Interviewer: The target is a Rieske domain-containing protein from Pajaroellobacter abortibovis, with this sequence: MDLNQPLNHQTTLSTPLTPIARIPLHHLQEKVLTHVPPPSDIVITLIQGVPYAIADRCAHAGARLSEGTLLQTHVRCPQHGYLFDIKTGKLITPKGLCEDQLSYPTSVEKEEVVIWNPLPAIVSP

The starting minibinder is: MKELIKKYLERESKAEFKNPKTKNELWDMITLAIYDFAEENGIDYDSDELWDQTYPIAKEEGEKLYKELLKKR

This is the structural model for those sequences.
Amino acid sequence: MDLNQPLNHQTTLSTPLTPIARIPLHHLQEKVLTHVPPPSDIVITLIQGVPYAIADRCAHAGARLSEGTLLQTHVRCPQHGYLFDIKTGKLITPKGLCEDQLSYPTSVEKEEVVIWNPLPAIVSP
Amino acid sequence: MKELIKKYLERESKAEFKNPKTKNELWDMITLAIYDFAEENGIDYDSDELWDQTYPIAKEEGEKLYKELLKKR
């Protein structure tokens, strides 16, 4: 056991998820795209009552997904029609021209949706 | 597959919009036509195979239909 491991160094490891926004749950509607403005700059919705959040700026050309259309569980970018899975950020179509959208973990706490920063998973170990 | 996708595109173009008037409406029409294809053939609409096979066709045929519909306006 290495109790003297640099816990100060591990401060980033001990805070792997940081809340970046809190939104009253009643501000969200089932299958309605809601923009969470900068600095978060996220689009969020409810799918069967569960909140899902991805980056608002389309990975292809930076158009706002919150201004696009949600069809089933897919959000379509209004500029070039790129389709992303709102649950995961995965690019559905067309393939090979841009990356997936960043997806943000969410939770519901006392009638608020908490949106978490996903970055620690990449930097953690 | 092309002829079925053209059928669904024409159906969607008439159902809600009486012809798409904007690129956004065109993109929605294309997506909905692929959903129609998937539903009527029992295919999961999240399937990569569905989108990889249908989207290039639906985009091309949808854009052709859109241009034809604009000329009739």

Designer: All structures and outcomes here are computed predictions about the interface, not measurements.

Interviewer: The first step is D28Q/D46E in the binder. What happens?

Designer: D28 hydrogen-bonds to the target's T69 and forms a salt bridge with its R76, while D46 hydrogen-bonds to target H74. The variant is predicted to bind far more weakly, and its placement is uncertain. Losing the salt bridge may contribute, though both substitutions are suspects. The starting sequence remains the working design.

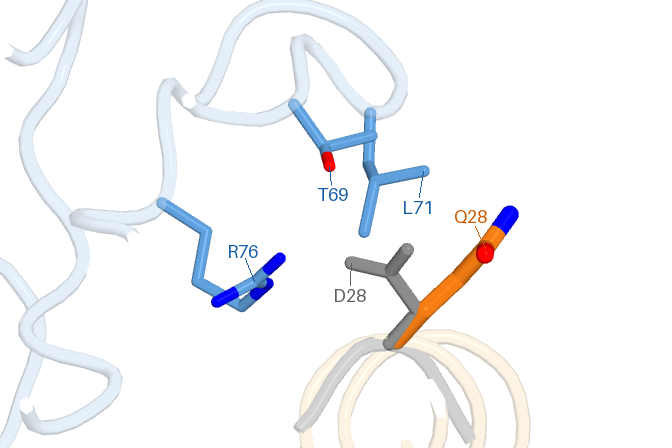
D28Q is overlaid on the earlier pose, with the old side chain gray, the new one orange and target T69, L71 and R76 blue. The close-ups each come from a single predicted structure, whose polar contacts are dashed; the text counts only contacts that most of the models share.

Interviewer: What about Y35I/D52L?

Designer: Y35 lies against target L71, Q72 and H74, hydrogen-bonding to H74 and the L71 backbone; D52 grazes target K95. Predicted binding is essentially unchanged, so the pair is not kept. I35 still contacts L71 and Q72, and L52 rests against K95. Added nonpolar contact may offset the lost hydrogen bonds.

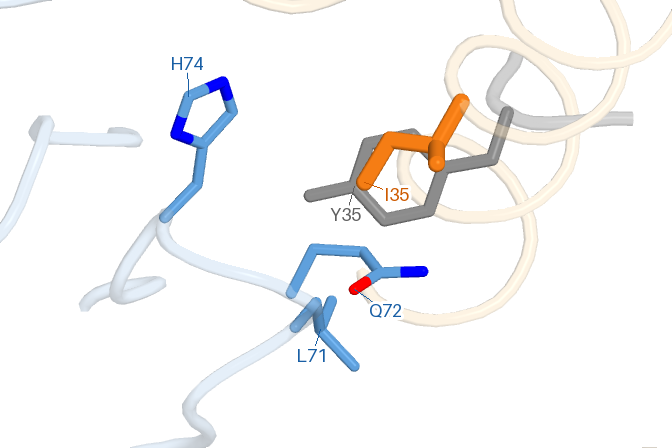
Y35I is shown with target L71, Q72 and H74.

Interviewer: How does D28V/T31A fare?

Designer: D28 pairs with target R76, and T31, a helical turn away, touches target L71 and L83. The calculation strongly disfavors the change and gives no reliable arrangement. Valine cannot form a salt bridge and alanine offers less surface, so either could weaken this patch.

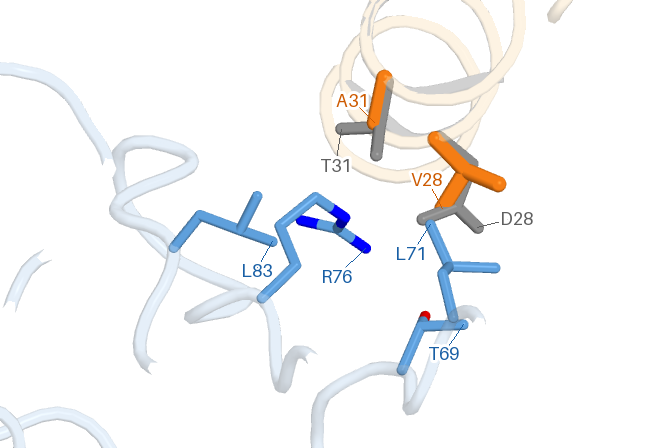
D28V/T31A is overlaid on the earlier pose beside target T69, L71, R76 and L83.

Interviewer: And D28N/Y55H?

Designer: D28 engages target T69 and R76, while Y55, on the binder's third helix, lies against target T93 and P94. The pair is predicted to impair binding, and the new contacts are uncertain. Asparagine keeps roughly the shape of aspartate, hinting that the charge matters, but Y55H could also be responsible.

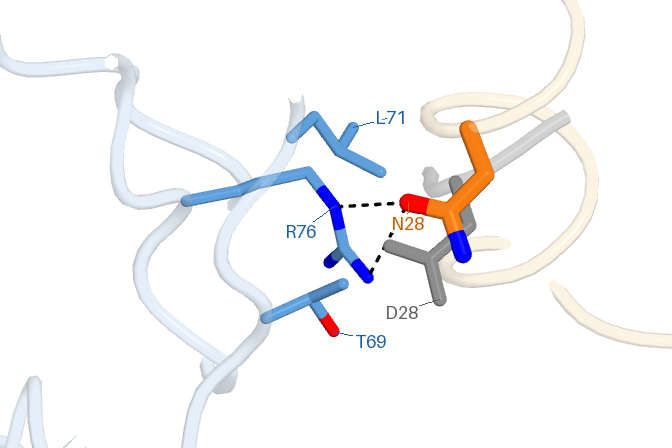
D28N appears beside target T69, L71 and R76.

Interviewer: What does W27D/L32V do?

Designer: W27 covers target R76, H80 and G81, whereas L32 only brushes target L71. Predicted binding is much weaker, with no dependable docking. I suspect the loss of the broad indole ring, whose surface a small, charged aspartate cannot replace, though that substitution is not isolated.

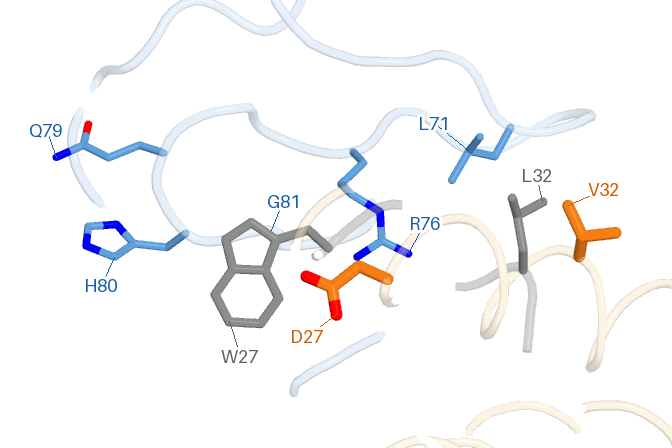
W27D/L32V is shown with target L71, R76, Q79, H80 and G81.

Interviewer: What comes of L32A/Y35L?

Designer: L32 has marginal contact with target L71, and Y35 hydrogen-bonds to that residue's backbone and to target H74. The calculation rates the variant about level with the working design, which stays. L35 contacts target L71 and L83. Binder D36 and E39 gain hydrogen bonds to target Q72, and binder D46 trades its bond with target H74 for a salt bridge to K90. Binder W27 loses some contact, so gains and losses may cancel.

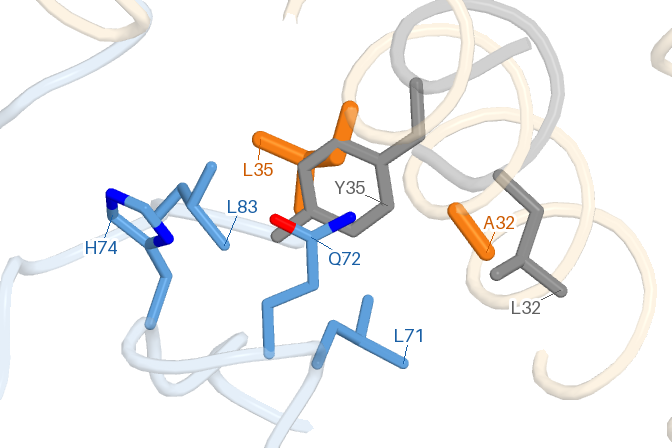
L32A/Y35L appears with target L71, Q72, H74 and L83.

Interviewer: How about Y35K/Y45F?

Designer: Both tyrosines lean on target Q72 and H74, Y35 from the second helix and Y45 from the following loop. This step is predicted to impair binding severely, leaving no trustworthy contacts to inspect. Lysine may put a charge where leucine and isoleucine are tolerated, and the missing hydroxyl at 45 could also matter.

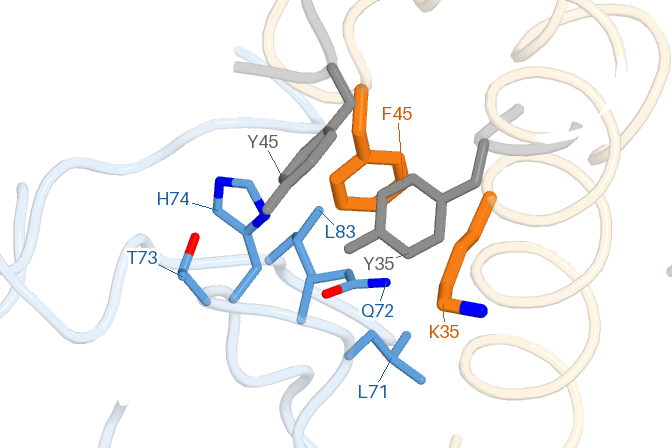
Y35K/Y45F is shown among target L71, Q72, T73, H74 and L83.

Interviewer: And Y35V/D52E?

Designer: Y35 spans target L71, Q72 and H74, while D52 just reaches target K95. The pair is heavily disfavored by the calculation, and the binder's position is unresolved. Valine might be too short to pack as isoleucine does, but its effect cannot be separated from that of the longer acid at 52.

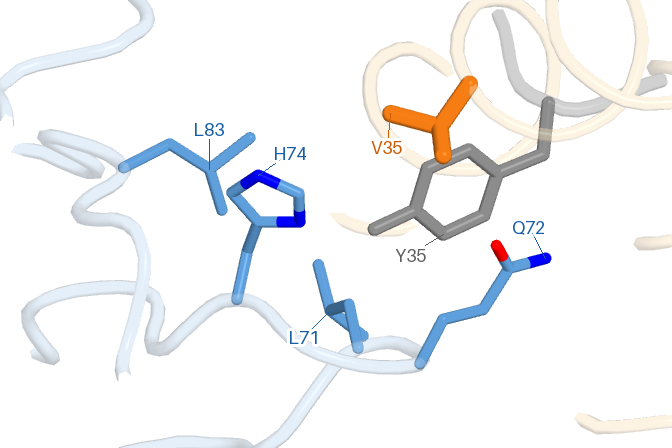
Y35V appears beside target L71, Q72, H74 and L83.

Interviewer: What happens with D46N/Q53E?

Designer: D46, in the binder's loop, hydrogen-bonds to target H74 but sits near the negatively charged target D85. Q53 has no consistent target contact. The modelled interface improves greatly, and this becomes the working design. N46 keeps the hydrogen bond, while E53 still has no steady partner. Binder D52 gains a salt bridge with target K95, and binder D28 now touches target L71. The amide plausibly removes repulsion from D85 while preserving a useful bond, though E53 may contribute indirectly.

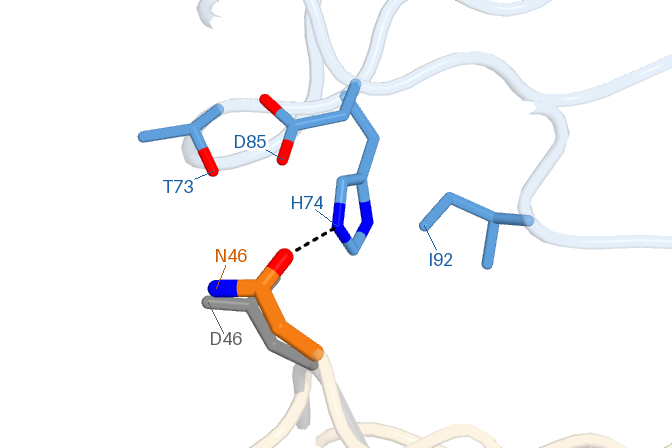
D46N is shown with target T73, H74, D85 and I92.

Interviewer: From there, what does E16K/T31I do?

Designer: E16, on the first helix, makes no lasting target contact; T31 sits against target L71 and L83. The variant is predicted to bind much more tightly, so both substitutions join the working design. I31 keeps both leucine contacts and also reaches target R76. A larger hydrophobic side chain probably suits those leucines better than threonine does. K16 gains no steady contact, but a longer-range charge effect remains possible.

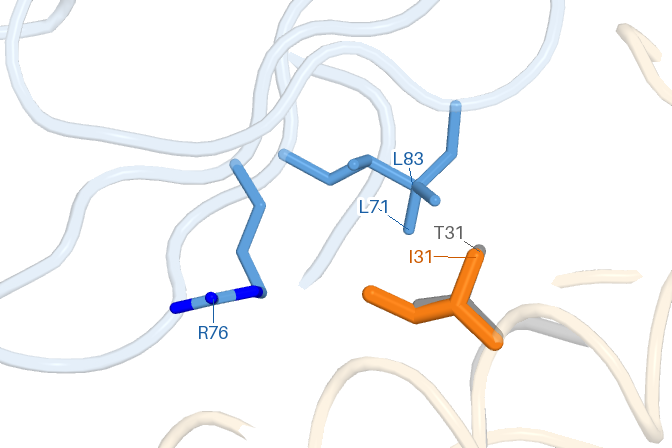
T31I appears with target L71, R76 and L83.

Interviewer: How does D28A/Y35E turn out?

Designer: D28 supplies the salt bridge to target R76, and Y35 lies over target L71, Q72 and H74. Predicted binding weakens sharply, and no convincing complex emerges. Removing a paired charge and adding one beside a target leucine could both be costly.

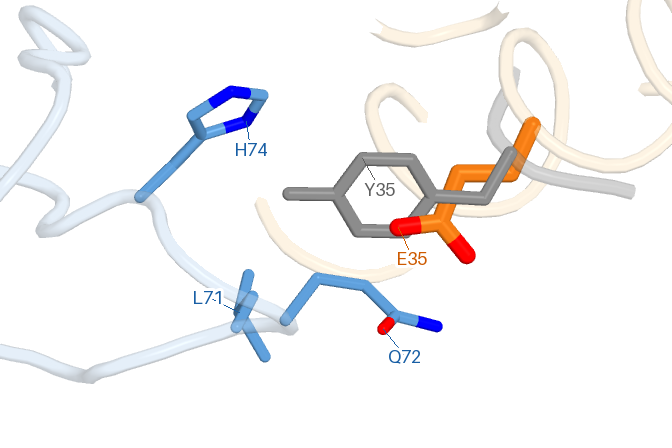
Y35E is overlaid on the earlier pose near target L71, Q72 and H74.

Interviewer: What about M29F/Y45E?

Designer: M29 has no regular target partner. Y45 contacts target Q72 and H74 and, in the working design, hydrogen-bonds to target T73. The modelled interface deteriorates. F29 finds no partner either, and E45 retains only Q72. Binder W51 also loses target H74, and binder N24 its bond to the target P78 backbone. The tyrosine may help seat the binder as a whole.

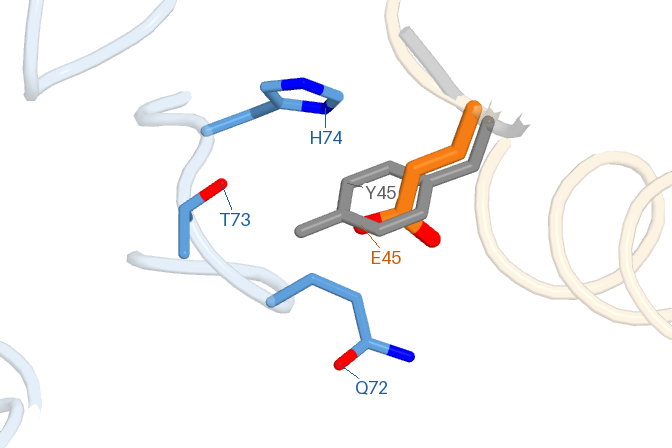
Y45E is shown beside target Q72, T73 and H74.

Interviewer: And D28E/N46H?

Designer: D28 touches target T69 and L71 and pairs with target R76; N46 hydrogen-bonds to target H74. The calculation strongly disfavors this step. H46 keeps that bond, and E28 hydrogen-bonds to T69, but it touches R76 without a salt bridge. Binder N24 also loses contacts with target R76 and P78. This suggests that the acid's length matters along with its charge, although the bulkier H46 might shift the binder too.

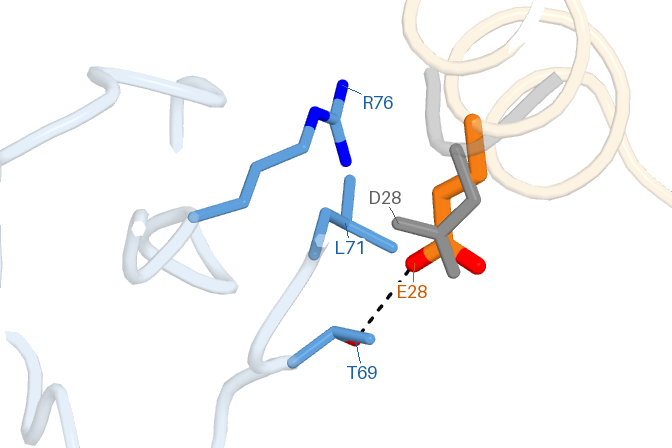
D28E appears with target T69, L71 and R76.

Interviewer: What follows from N24L/W51V?

Designer: N24 hydrogen-bonds to target R76 and the P78 backbone, and W51 spreads across target H74, L83, I92 and T93. The variant is predicted to bind more weakly. L24 touches the same partners without hydrogen bonds, while V51 reaches only I92. Binder W27 rearranges its contacts and Y55 picks up target L83, apparently too little to replace the amide's bonds and the large ring.

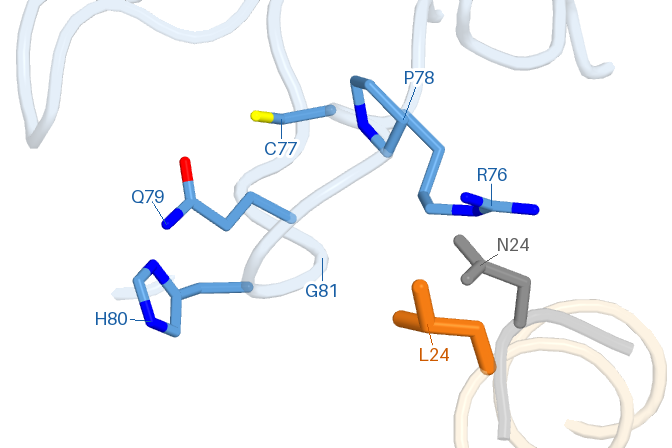
N24L is shown with target R76, C77, P78, Q79, H80 and G81.

Interviewer: How does D28Q/L32Y do?

Designer: Both original residues touch target L71, and D28 also bridges to target R76. A large loss of binding is predicted, with no reliable geometry. Both pairs containing D28Q fare badly, which points toward the missing charge, though tyrosine could also crowd L71.

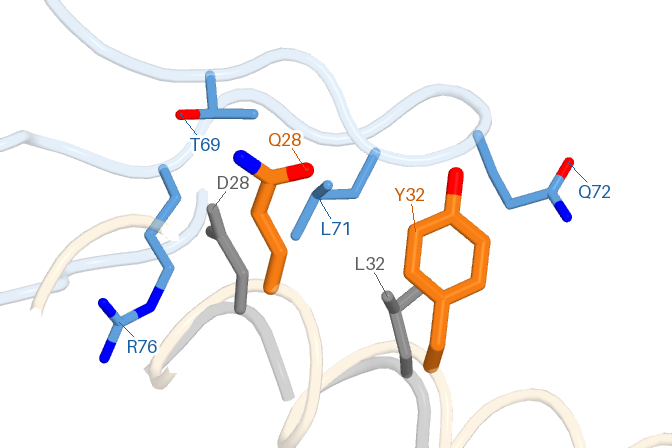
D28Q/L32Y appears beside target T69, L71, Q72 and R76.

Interviewer: What about Y45L/D48E?

Designer: Y45 engages target Q72, T73 and H74, while D48 forms salt bridges with target K90 and K95. The pair is disfavored by the calculation. L45 only skims Q72 and H74, and E48 keeps just the K95 bridge. Binder N24 and W51 lose contacts as well. Leucine seems to lack tyrosine's reach, and the shorter acid may fit better between the lysines.

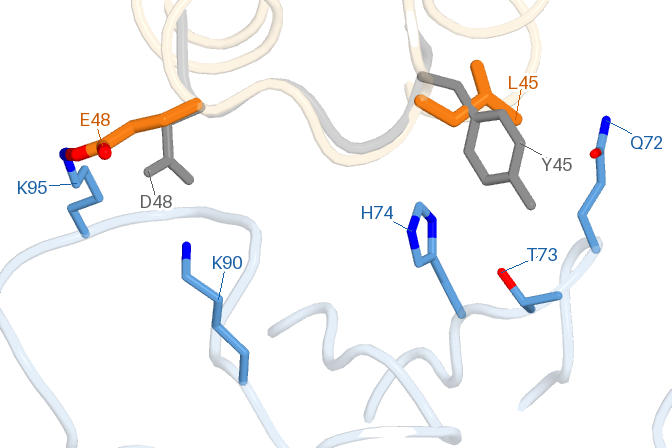
Y45L/D48E is shown with target Q72, T73, H74, K90 and K95.

Interviewer: And D28T/I31V?

Designer: D28 pairs with target R76, and I31 nestles against that arginine and target L71 and L83. The substitutions are predicted to impair binding greatly, and the new contacts cannot be assigned. Removing the charge while trimming the hydrophobic side chain probably loosens the same patch in two ways.

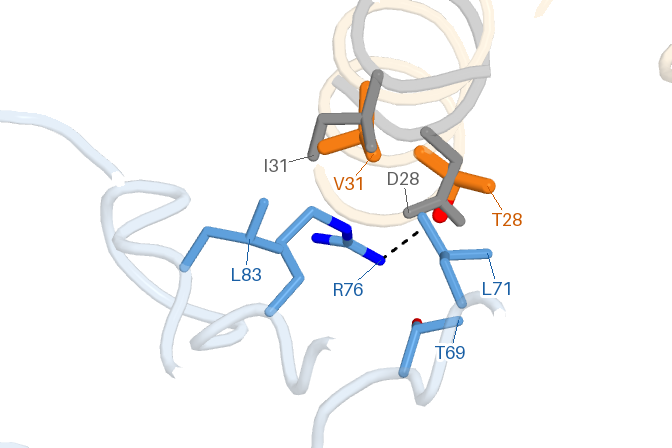
D28T/I31V appears with target T69, L71, R76 and L83.

Interviewer: What does N24W/I31Q do?

Designer: N24 hydrogen-bonds to target R76 and the P78 backbone; I31 contacts target L71, R76 and L83. The modelled interface deteriorates badly. W24 touches only P78. Q31 hydrogen-bonds to R76 and the target G81 backbone but leaves both leucines, and binder W27 loses much of its packing. The new polar bonds seem a poor exchange for those losses.

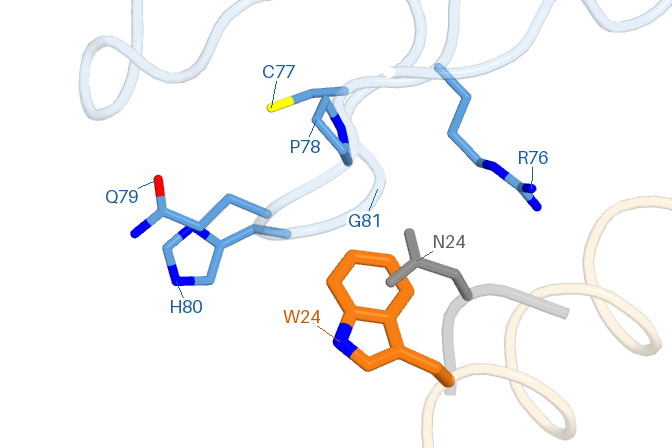
N24W is shown beside target R76, C77, P78, Q79, H80 and G81.

Interviewer: Which design comes out best overall?

Designer: The one carrying E16K/T31I/D46N/Q53E, which has a confidently modelled interface and is predicted to bind far more tightly than the start: MKELIKKYLERESKAKFKNPKTKNELWDMIILAIYDFAEENGIDYNSDELWDETYPIAKEEGEKLYKELLKKR

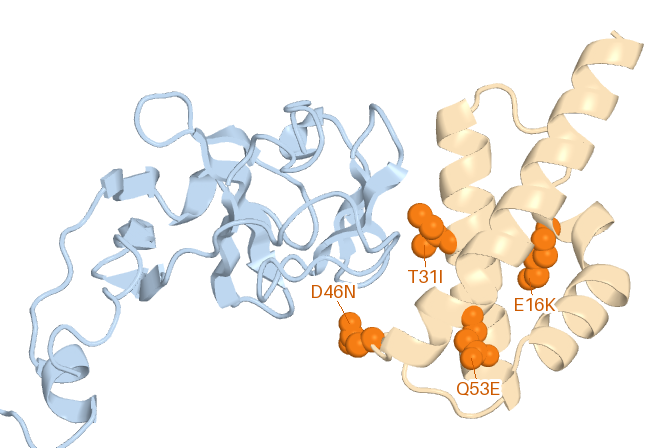
The final complex shows the target in pale blue and the binder in pale orange, with side chains that differ from the start as orange spheres.

Interviewer: So what does this target want from a binder?

Designer: The substitutions come in pairs, so single-position preferences are inferences. On the binder's second helix, the predictions favor isoleucine at 31 against target L71 and L83, and aspartate at 28 paired with target R76. Every variant replacing that aspartate is disfavored, even with glutamate. Alongside them belong a hydrogen-bonding asparagine at 24 and a broad tryptophan at 27. Position 35 takes tyrosine and tolerates leucine or isoleucine in the pairs tried, whereas pairs placing valine or a charge there do poorly.

In the binder's loop and third helix, the predictions favor tyrosine at 45, neutral asparagine at 46 bonding to target H74, tryptophan at 51, and aspartates at 48 and 52 facing the target's lysines. They argue against putting an acid beside target D85, shrinking the aromatic side chains at 27, 45 and 51, or trading hydrophobic contact with the target's leucines for polar bonds.